Scientist: The chemical problem here is a target surface that mixes charge with grease. The target is eukaryotic translation initiation factor 6, which binds the large ribosomal subunit. At this site, acids such as Glu74, Asp90, Asp93, Asp98 and Glu131 sit close to the basic Arg95 and Arg96, with Leu81, Ile94 and Val132 between them. A binder has to pair the charges and still cover the oily patches.

Target sequence: MALRCQFESCNDIGVFTKLTNAYCLVGIGATANFYSLIEAELAEVIPVIHCTIGGLRIVGRCTVGNRHGLLVPESTTDLELQHIRNSLPDSVDIRRVDERLSALGNVIAVNDHVALVHAEISQATEKALVEVLKVEVFRMSLGQHALIGSTTDP

The binder is a nanobody, numbered sequentially along the chain shown.

Starting binder: QVQLVESGGGLVQAGGSLRLSCAVSGRTSLVFGSGWFRQAPGKEREFVATIRYSDGRTLYADSVKGRFTISRDTAKNMVFLQMNSLKIEDTALYYCAVVLRLTAKLPTSESEYDYWGQGTQVTVSS

Co-folded model of the target and the binder:
């Protein structure tokens, strides 16, 4: 069950989090109450990782991942990656992906088995999804891309 | 999307030294680490050394530990293998390879490496 929170005056908590069956990324700069709530629900189950992606706090929009891996944009710094790597379970691999179409979370929805993707994502991004997230990939028409932007619960 | 070109191989006397170079080009921002492998005639390709870019950690095969040093020049996208105290058993075709994944353990299996060079021959004579 996903934790539902309100992040101060923002109603889009999923943009600041990436929840998977093996880890949860949380953008730095949320209130102490927000972090305590997530920690209380998740800390004994999966690691909760406080980070940025390319200096941005919108980690849920910037990334796509599942229990097998985490795809991050090319702009993710080595310092950010070292922190995330040190905090992730050993079973989770990380890969940088350069997807020019949009932020990864806007164009890819994924769970531990399948990915639904915008029809125009690059072949390199599709290969990364298969190889790192170990999913079967289904390309969708432009009329369906709004569904792709949703965070998928395990 | 990543190309690798090895150089610096050749003929060298036992006990001598040689420095291999690997020029990495293309989408180098996607690379998390580099490794060296070698293949002697009639044998499987074996791990030699690896370096992880994010923290500079290295790992060496036991047969080369203390004699070989892997390093890189970030500005030039170059990876090096300094080979000292060379033995006849070091005779092999040496391959440079790169990984596009950041794994928890340093990668020592050839199946973990995504792009490979063509290899450069090292021959150690008595």
């Amino acid at each position: 069950m996903a934790l539902r929170c309100q992040f101060e005056s923002c109603n889009d908590i999923g943009v600041f989090t990436k929840l998977t069956n093996a880890y949860c990324l949380v953008g730095i700069g949320a209130t102490a109450n927000f972090y305590s709530l997530i920690e209380a629900e998740l800390a004994e189950v999966i690691p909760v990782i406080h980070c940025t992606i390319g200096g941005l706090r919108i980690v849920g929009r910037c990334t796509v991942g599942n229990r097998h891996g985490l795809l991050v944009p090319e702009s993710t710094t080595d310092l950010e990656l070292q922190h995330i790597r040190n905090s992730l379970p050993d079973s989770v691999d990380i890969r940088r992906v350069d997807e020019r179409l949009s932020a990864l979370g806007n164009v890819i929805a994924v769970n531990d088995h399948v990915a639904l993707v915008h029809a125009e994502i690059s072949q390199a991004t599709e290969k990364a999804l298969v190889e790192v997230l170990k999913v079967e990939v289904f390309r969708m028409s432009l009329g369906q891309h709004a569904l792709i932007g949703s965070t998928t619960d395990p | 999307q990543v190309q690798l070109v090895e150089s610096g191989g050749g003929l060298v006397q036992a006990g001598g030294s040689l420095r291999l170079s690997c020029a990495v080009s293309g989408r180098t921002s996607l690379v998390f680490g580099s490794g060296w492998f070698r293949q002697a005639p009639g044998k499987e390709r074996e791990f030699v050394a690896t370096i992880r870019y994010s923290d500079g950690r290295t790992l060496y095969a036991d047969s080369v530990k203390g004699r070989f040093t892997i390093s890189r020049d970030t500005a030039k996208n170059m990876v090096f293998l300094q080979m000292n105290s060379l033995k006849i058993e070091d005779t092999a075709l040496y391959y440079c390879a790169v990984v596009l994944r950041l794994t928890a353990k340093l990668p020592t299996s050839e199946s973990e490496y995504d792009y490979w060079g063509q290899g450069t021959q090292v021959t150690v004579s008595s």

Colleague: One caution first: the structures and the direction of every binding change come from computation, and no measurement has confirmed them. The starting design reaches the site with its first and third loops, CDR1 and CDR3, plus a small contribution from CDR2.

Scientist: The first trial is in CDR1, leucine 30 to glycine. What happens?

Colleague: It is predicted to impair binding, so the starting design stays the incumbent. Leu30 lies against the target's Glu74 and Arg96. The glycine variant can't be placed reliably, so its new contacts are unknown. Glycine has no side chain, and the likely cost is the cover that leucine gives there.

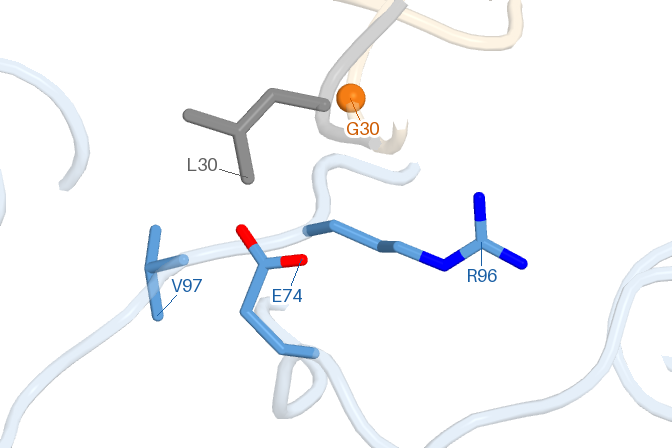
Leucine 30 to glycine, with the old side chain in gray, the new residue in orange and target residues Glu74, Arg96 and Val97 in blue. Dashes in these pictures mark polar contacts in a single prediction; the description keeps to bonds found in a majority of the models.

Scientist: The next trial pairs two CDR3 edits, leucine 100 to asparagine and aspartate 114 to threonine. Asp114 sits near the target's Glu131, so a like charge goes away.

Colleague: The pair is a poorer predicted binder, and the incumbent is unchanged. Leu100 rests on the target's Arg95, and no trustworthy model shows what Asn100 or Thr114 does instead. Perhaps polar asparagine covers Arg95 less well than leucine, but the edits came together, so neither can be blamed alone. Removing the like charge is at least not enough to make the pair a gain.

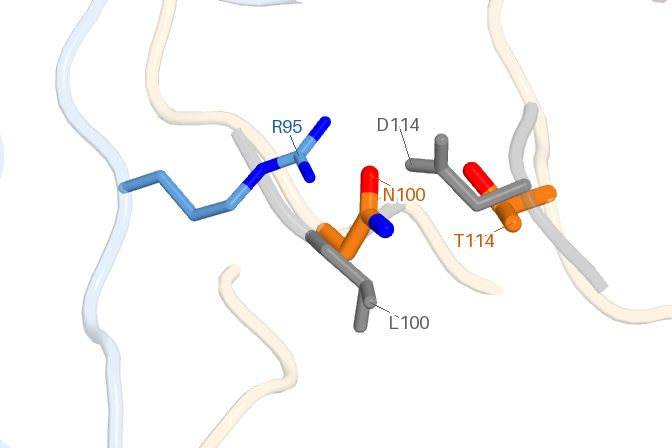
Leucine 100 to asparagine and aspartate 114 to threonine, drawn with target residue Arg95.

Scientist: Another pair: phenylalanine 32 to histidine in CDR1, and leucine 102 to phenylalanine in CDR3.

Colleague: Together they are disfavored by the calculation, and both are dropped. Phe32 covers the target's Leu81, Arg95 and Arg96. Leu102 is more deeply involved: its side chain meets Leu81, Arg85 and Ile94, while its backbone hydrogen-bonds to Arg85 and to the backbone of Ile94. The variant's own contacts can't be read with confidence. One possibility is that a more polar ring at 32 and a bulkier one at 102 both suit this patch poorly, but the trial can't separate them.

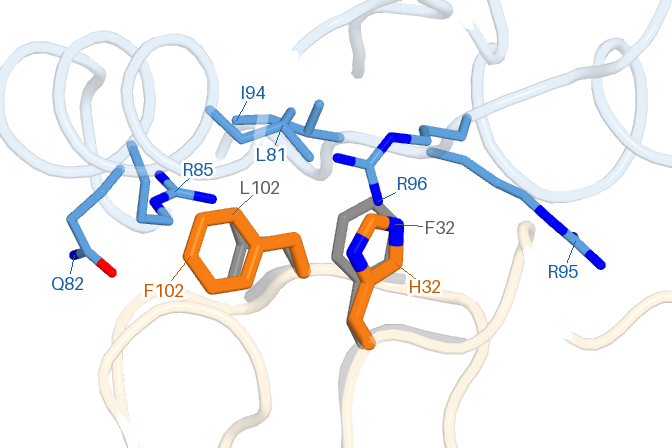
Phenylalanine 32 to histidine and leucine 102 to phenylalanine, with target residues Leu81, Gln82, Arg85, Ile94, Arg95 and Arg96.

Scientist: Then phenylalanine 32 to tyrosine, on its own. That keeps the aromatic ring and adds a hydroxyl.

Colleague: It is predicted to bind much worse, so Phe32 remains in the incumbent. The old ring sits over Leu81, Arg95 and Arg96 of the target, and the model gives no dependable position for the tyrosine. The hydroxyl is the only difference between the two side chains, so its polarity or added size is probably unwelcome here.

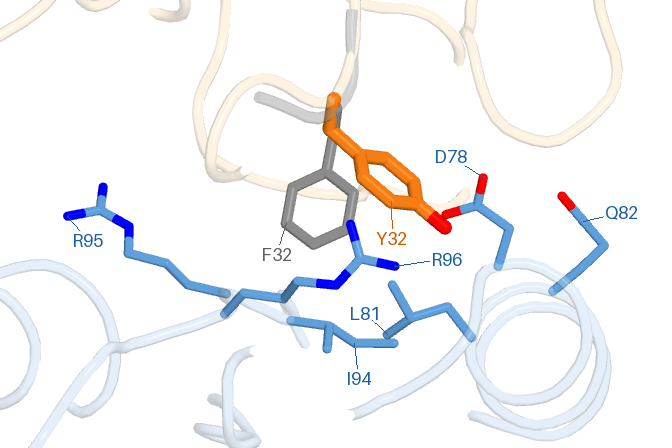
Phenylalanine 32 to tyrosine, with target residues Asp78, Leu81, Gln82, Ile94, Arg95 and Arg96.

Scientist: Back to CDR3 for two edits at once: leucine 100 to histidine and alanine 104 to tyrosine.

Colleague: This pair is predicted to be strongly harmful, and neither edit is kept. In the incumbent, Leu100 touches the target's Arg95 and Ala104 touches Asp90. How the replacements would sit is uncertain. Tyrosine is far larger than alanine, so crowding near Asp90 is a reasonable suspicion, but this trial doesn't show which edit does the damage.

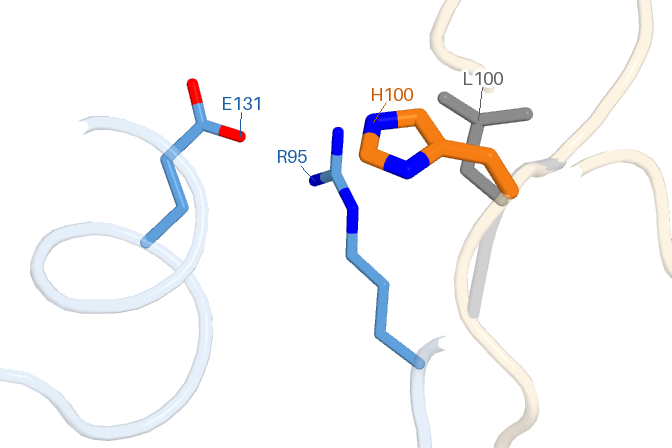
Leucine 100 to histidine, laid onto the earlier design's pose, with target residues Arg95 and Glu131.

Scientist: What about alanine 104 to tryptophan, by itself?

Colleague: The calculation disfavors it heavily, and Ala104 stays. The alanine makes a small contact with the target's Asp90; the tryptophan has no pose worth interpreting. Size is the obvious candidate, since the largest natural side chain replaces one of the smallest.

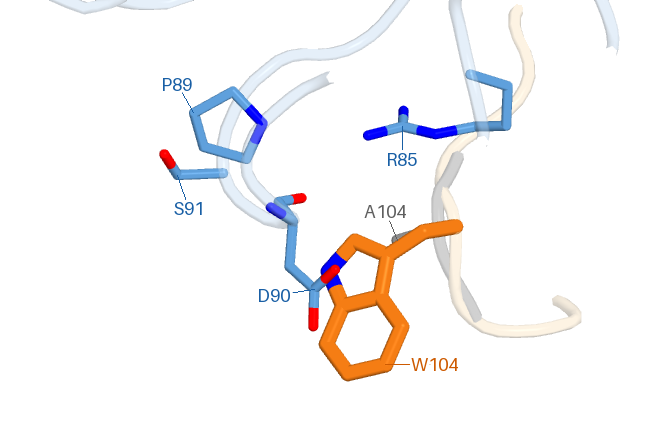
Alanine 104 to tryptophan, laid onto the earlier design's pose, with target residues Arg85, Pro89, Asp90 and Ser91.

Scientist: Now CDR2: serine 54 to aspartate.

Colleague: It is a poorer predicted binder, and the incumbent keeps serine. Ser54 only grazes the target's Asp78 and Gln82. The aspartate's contacts aren't resolved, but a negative charge placed near Asp78 would be expected to meet repulsion.

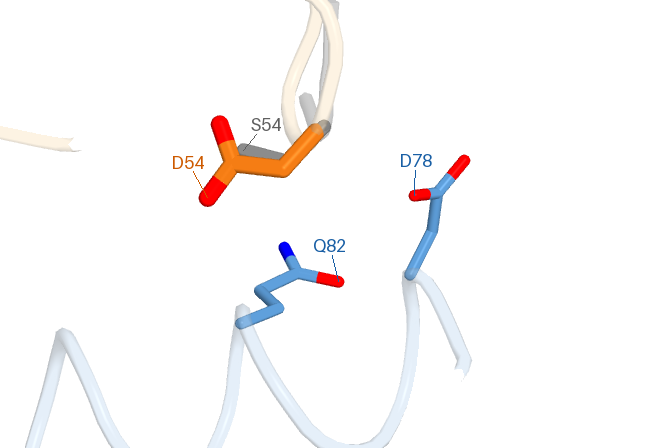
Serine 54 to aspartate, with target residues Asp78 and Gln82.

Scientist: Position 30 again, this time leucine 30 to histidine. It keeps a side chain, unlike glycine.

Colleague: Binding is predicted to get worse, so Leu30 stays against the target's Glu74 and Arg96. The histidine can't be located with confidence. Since it fills space but is polar, the loss hints that bulk alone isn't enough and that leucine's oily character matters.

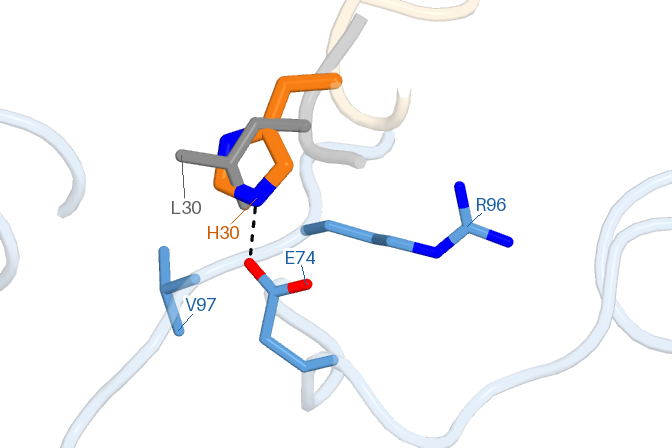
Leucine 30 to histidine, with target residues Glu74, Arg96 and Val97.

Scientist: Next, arginine 101 to lysine in CDR3, one basic residue for another.

Colleague: It is predicted to improve binding, and Lys101 is carried forward into a new incumbent. Arg101 forms a salt bridge with the target's Asp93 and also lies against Asp93, Arg95 and Val132. Lysine keeps the salt bridge and the contact with Val132 but gives up the one with Arg95. Moving a positive charge off another positive residue may help, though that is an inference.

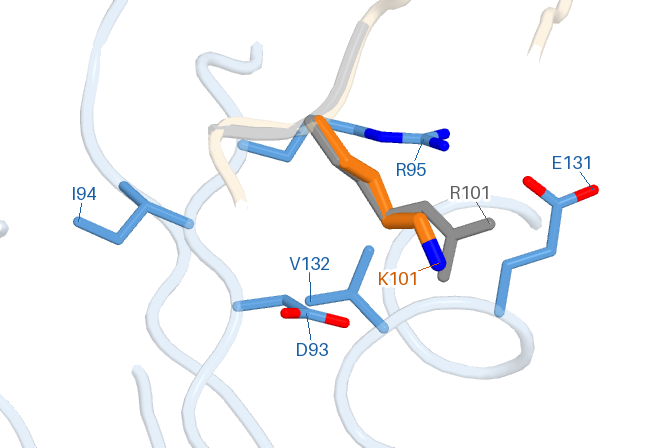
Arginine 101 to lysine, with target residues Asp93, Ile94, Arg95, Glu131 and Val132.

Scientist: With Lys101 in place, the trial is aspartate 55 to asparagine in CDR2, which removes a charge but hardly changes the size.

Colleague: The edit is predicted to be harmful, and Asp55 stays. The local contact is no explanation: both residues touch the target's Gln82 only lightly. Elsewhere, Ser54 gains a contact with Asp78, while the binder's Arg27 loses its salt bridge with Glu74. That lost charge pair may account for the result.

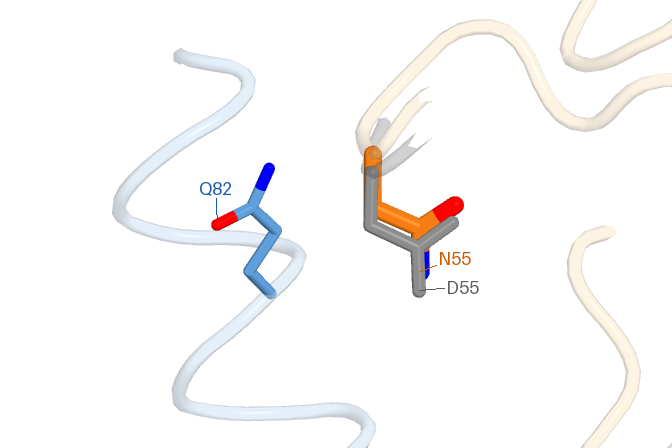
Aspartate 55 to asparagine, with target residue Gln82.

Scientist: Alanine 104 to tyrosine returns, now without any change at 100.

Colleague: It is predicted to bind far worse, and the incumbent holds. Ala104 again gives up its contact with the target's Asp90 for a tyrosine with no reliable placement. So this edit is damaging without help from histidine 100, whose own effect stays unknown. As with tryptophan, the likely trouble is bulk.

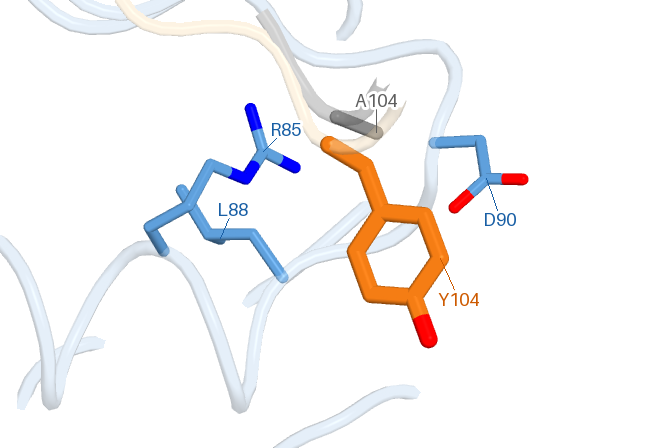
Alanine 104 to tyrosine, with target residues Arg85, Leu88 and Asp90.

Scientist: A pair across two loops: phenylalanine 32 to leucine and serine 54 to valine.

Colleague: Together they make a much better predicted binder, and both are carried forward. Leu32 touches the target's Leu81, Ile94, Arg95 and Arg96 more lightly than Phe32 touched its partners. Val54 goes the other way, turning serine's faint contact into a firm one with Asp78, Leu81 and Gln82. A nonpolar side chain beside Leu81 is a plausible source of the gain, but the credit can't be divided.

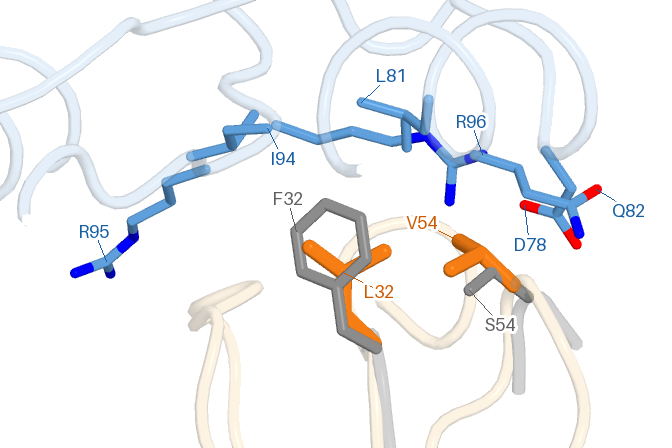
Phenylalanine 32 to leucine and serine 54 to valine, with target residues Asp78, Leu81, Gln82, Ile94, Arg95 and Arg96.

Scientist: Then arginine 27 to tyrosine in CDR1. Arg27 pairs with the target's Asp98 but also sits near Arg100, a like charge.

Colleague: The calculation disfavors it by a wide margin, so Arg27 remains. Tyrosine's contacts can't be judged, but it carries no positive charge to answer Asp98. Losing that salt bridge probably outweighs any relief from Arg100.

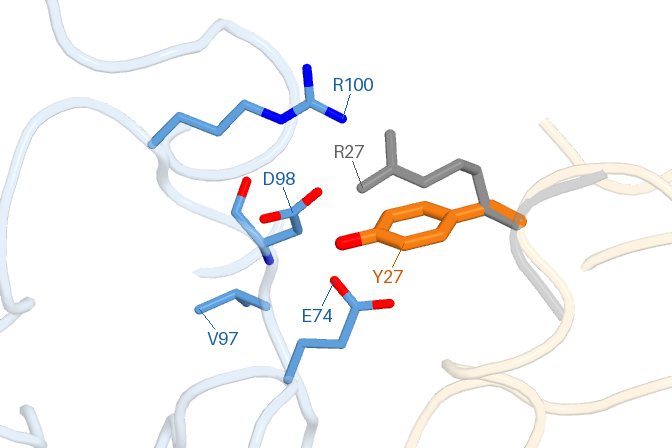
Arginine 27 to tyrosine, laid onto the earlier design's pose, with target residues Glu74, Val97, Asp98 and Arg100.

Scientist: And leucine 32 to methionine, starting from the new leucine?

Colleague: It is favored by the calculation, and Met32 joins the incumbent. Where Leu32 made only light contact, Met32 lies firmly against the target's Leu81, Arg95 and Arg96. Lys101 also gains a contact with Asp93. Methionine's longer nonpolar chain probably covers this mixed patch better.

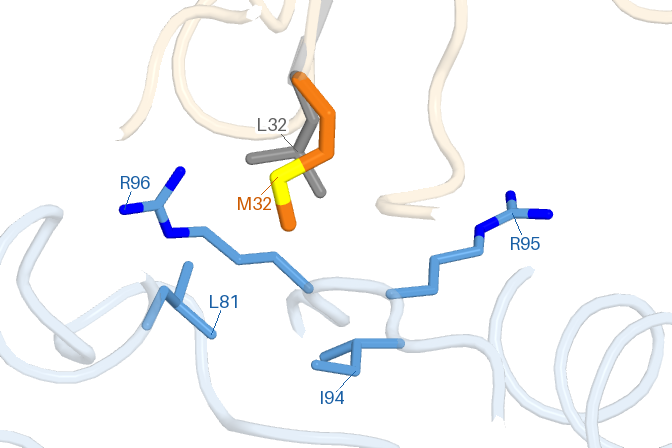
Leucine 32 to methionine, with target residues Leu81, Ile94, Arg95 and Arg96.

Scientist: Serine 29 to glycine, also in CDR1?

Colleague: It is predicted to be roughly neutral, so the incumbent keeps serine. Ser29 hydrogen-bonds to the target's Glu74, and its backbone does the same with Arg96. Gly29 only brushes both residues, but Arg27 gains a salt bridge with Glu74. That gain may offset the loss.

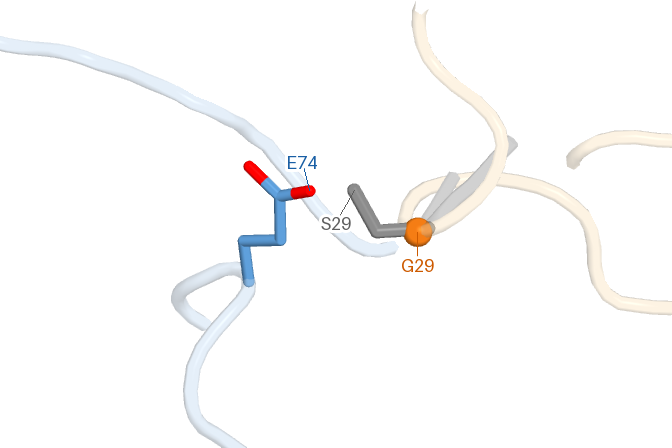
Serine 29 to glycine, with target residue Glu74.

Scientist: So which design ends up as the overall best?

Colleague: The one with Met32, Val54 and Lys101, which is predicted to bind far better than the start.

Best design: QVQLVESGGGLVQAGGSLRLSCAVSGRTSLVMGSGWFRQAPGKEREFVATIRYVDGRTLYADSVKGRFTISRDTAKNMVFLQMNSLKIEDTALYYCAVVLKLTAKLPTSESEYDYWGQGTQVTVSS

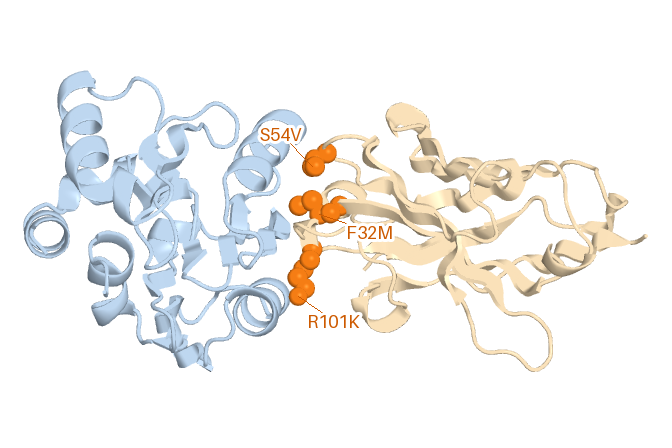
The whole complex, with the target in pale blue, the binder in pale orange and the side chains that differ from the start as orange spheres.

Scientist: What does this target want from a binder, then?

Colleague: The predictions favor oily side chains over the patches around Leu81 and Arg96. Position 30 wants leucine, not glycine or histidine. Position 32 favors methionine over leucine and disfavors tyrosine; histidine is doubtful, having been tried only alongside another edit. At 54, aspartate is disfavored near Asp78, while valine looks promising, though its gain came jointly with leucine 32.

Charge matters at particular points. Arginine 27 should stay basic to face Asp98, and at 101 lysine is preferred over arginine opposite Asp93. Aspartate 55 is better kept, even though its own contact is slight. Position 104 needs to stay small, because both large aromatics are strongly disfavored beside Asp90.

Leucines 100 and 102 are best left alone, with less certainty, since they changed only in pairs. Serine 29 looks tolerant of glycine. Above all, avoid bulk at 104, lost positive charge at 27 and added negative charge near Asp78.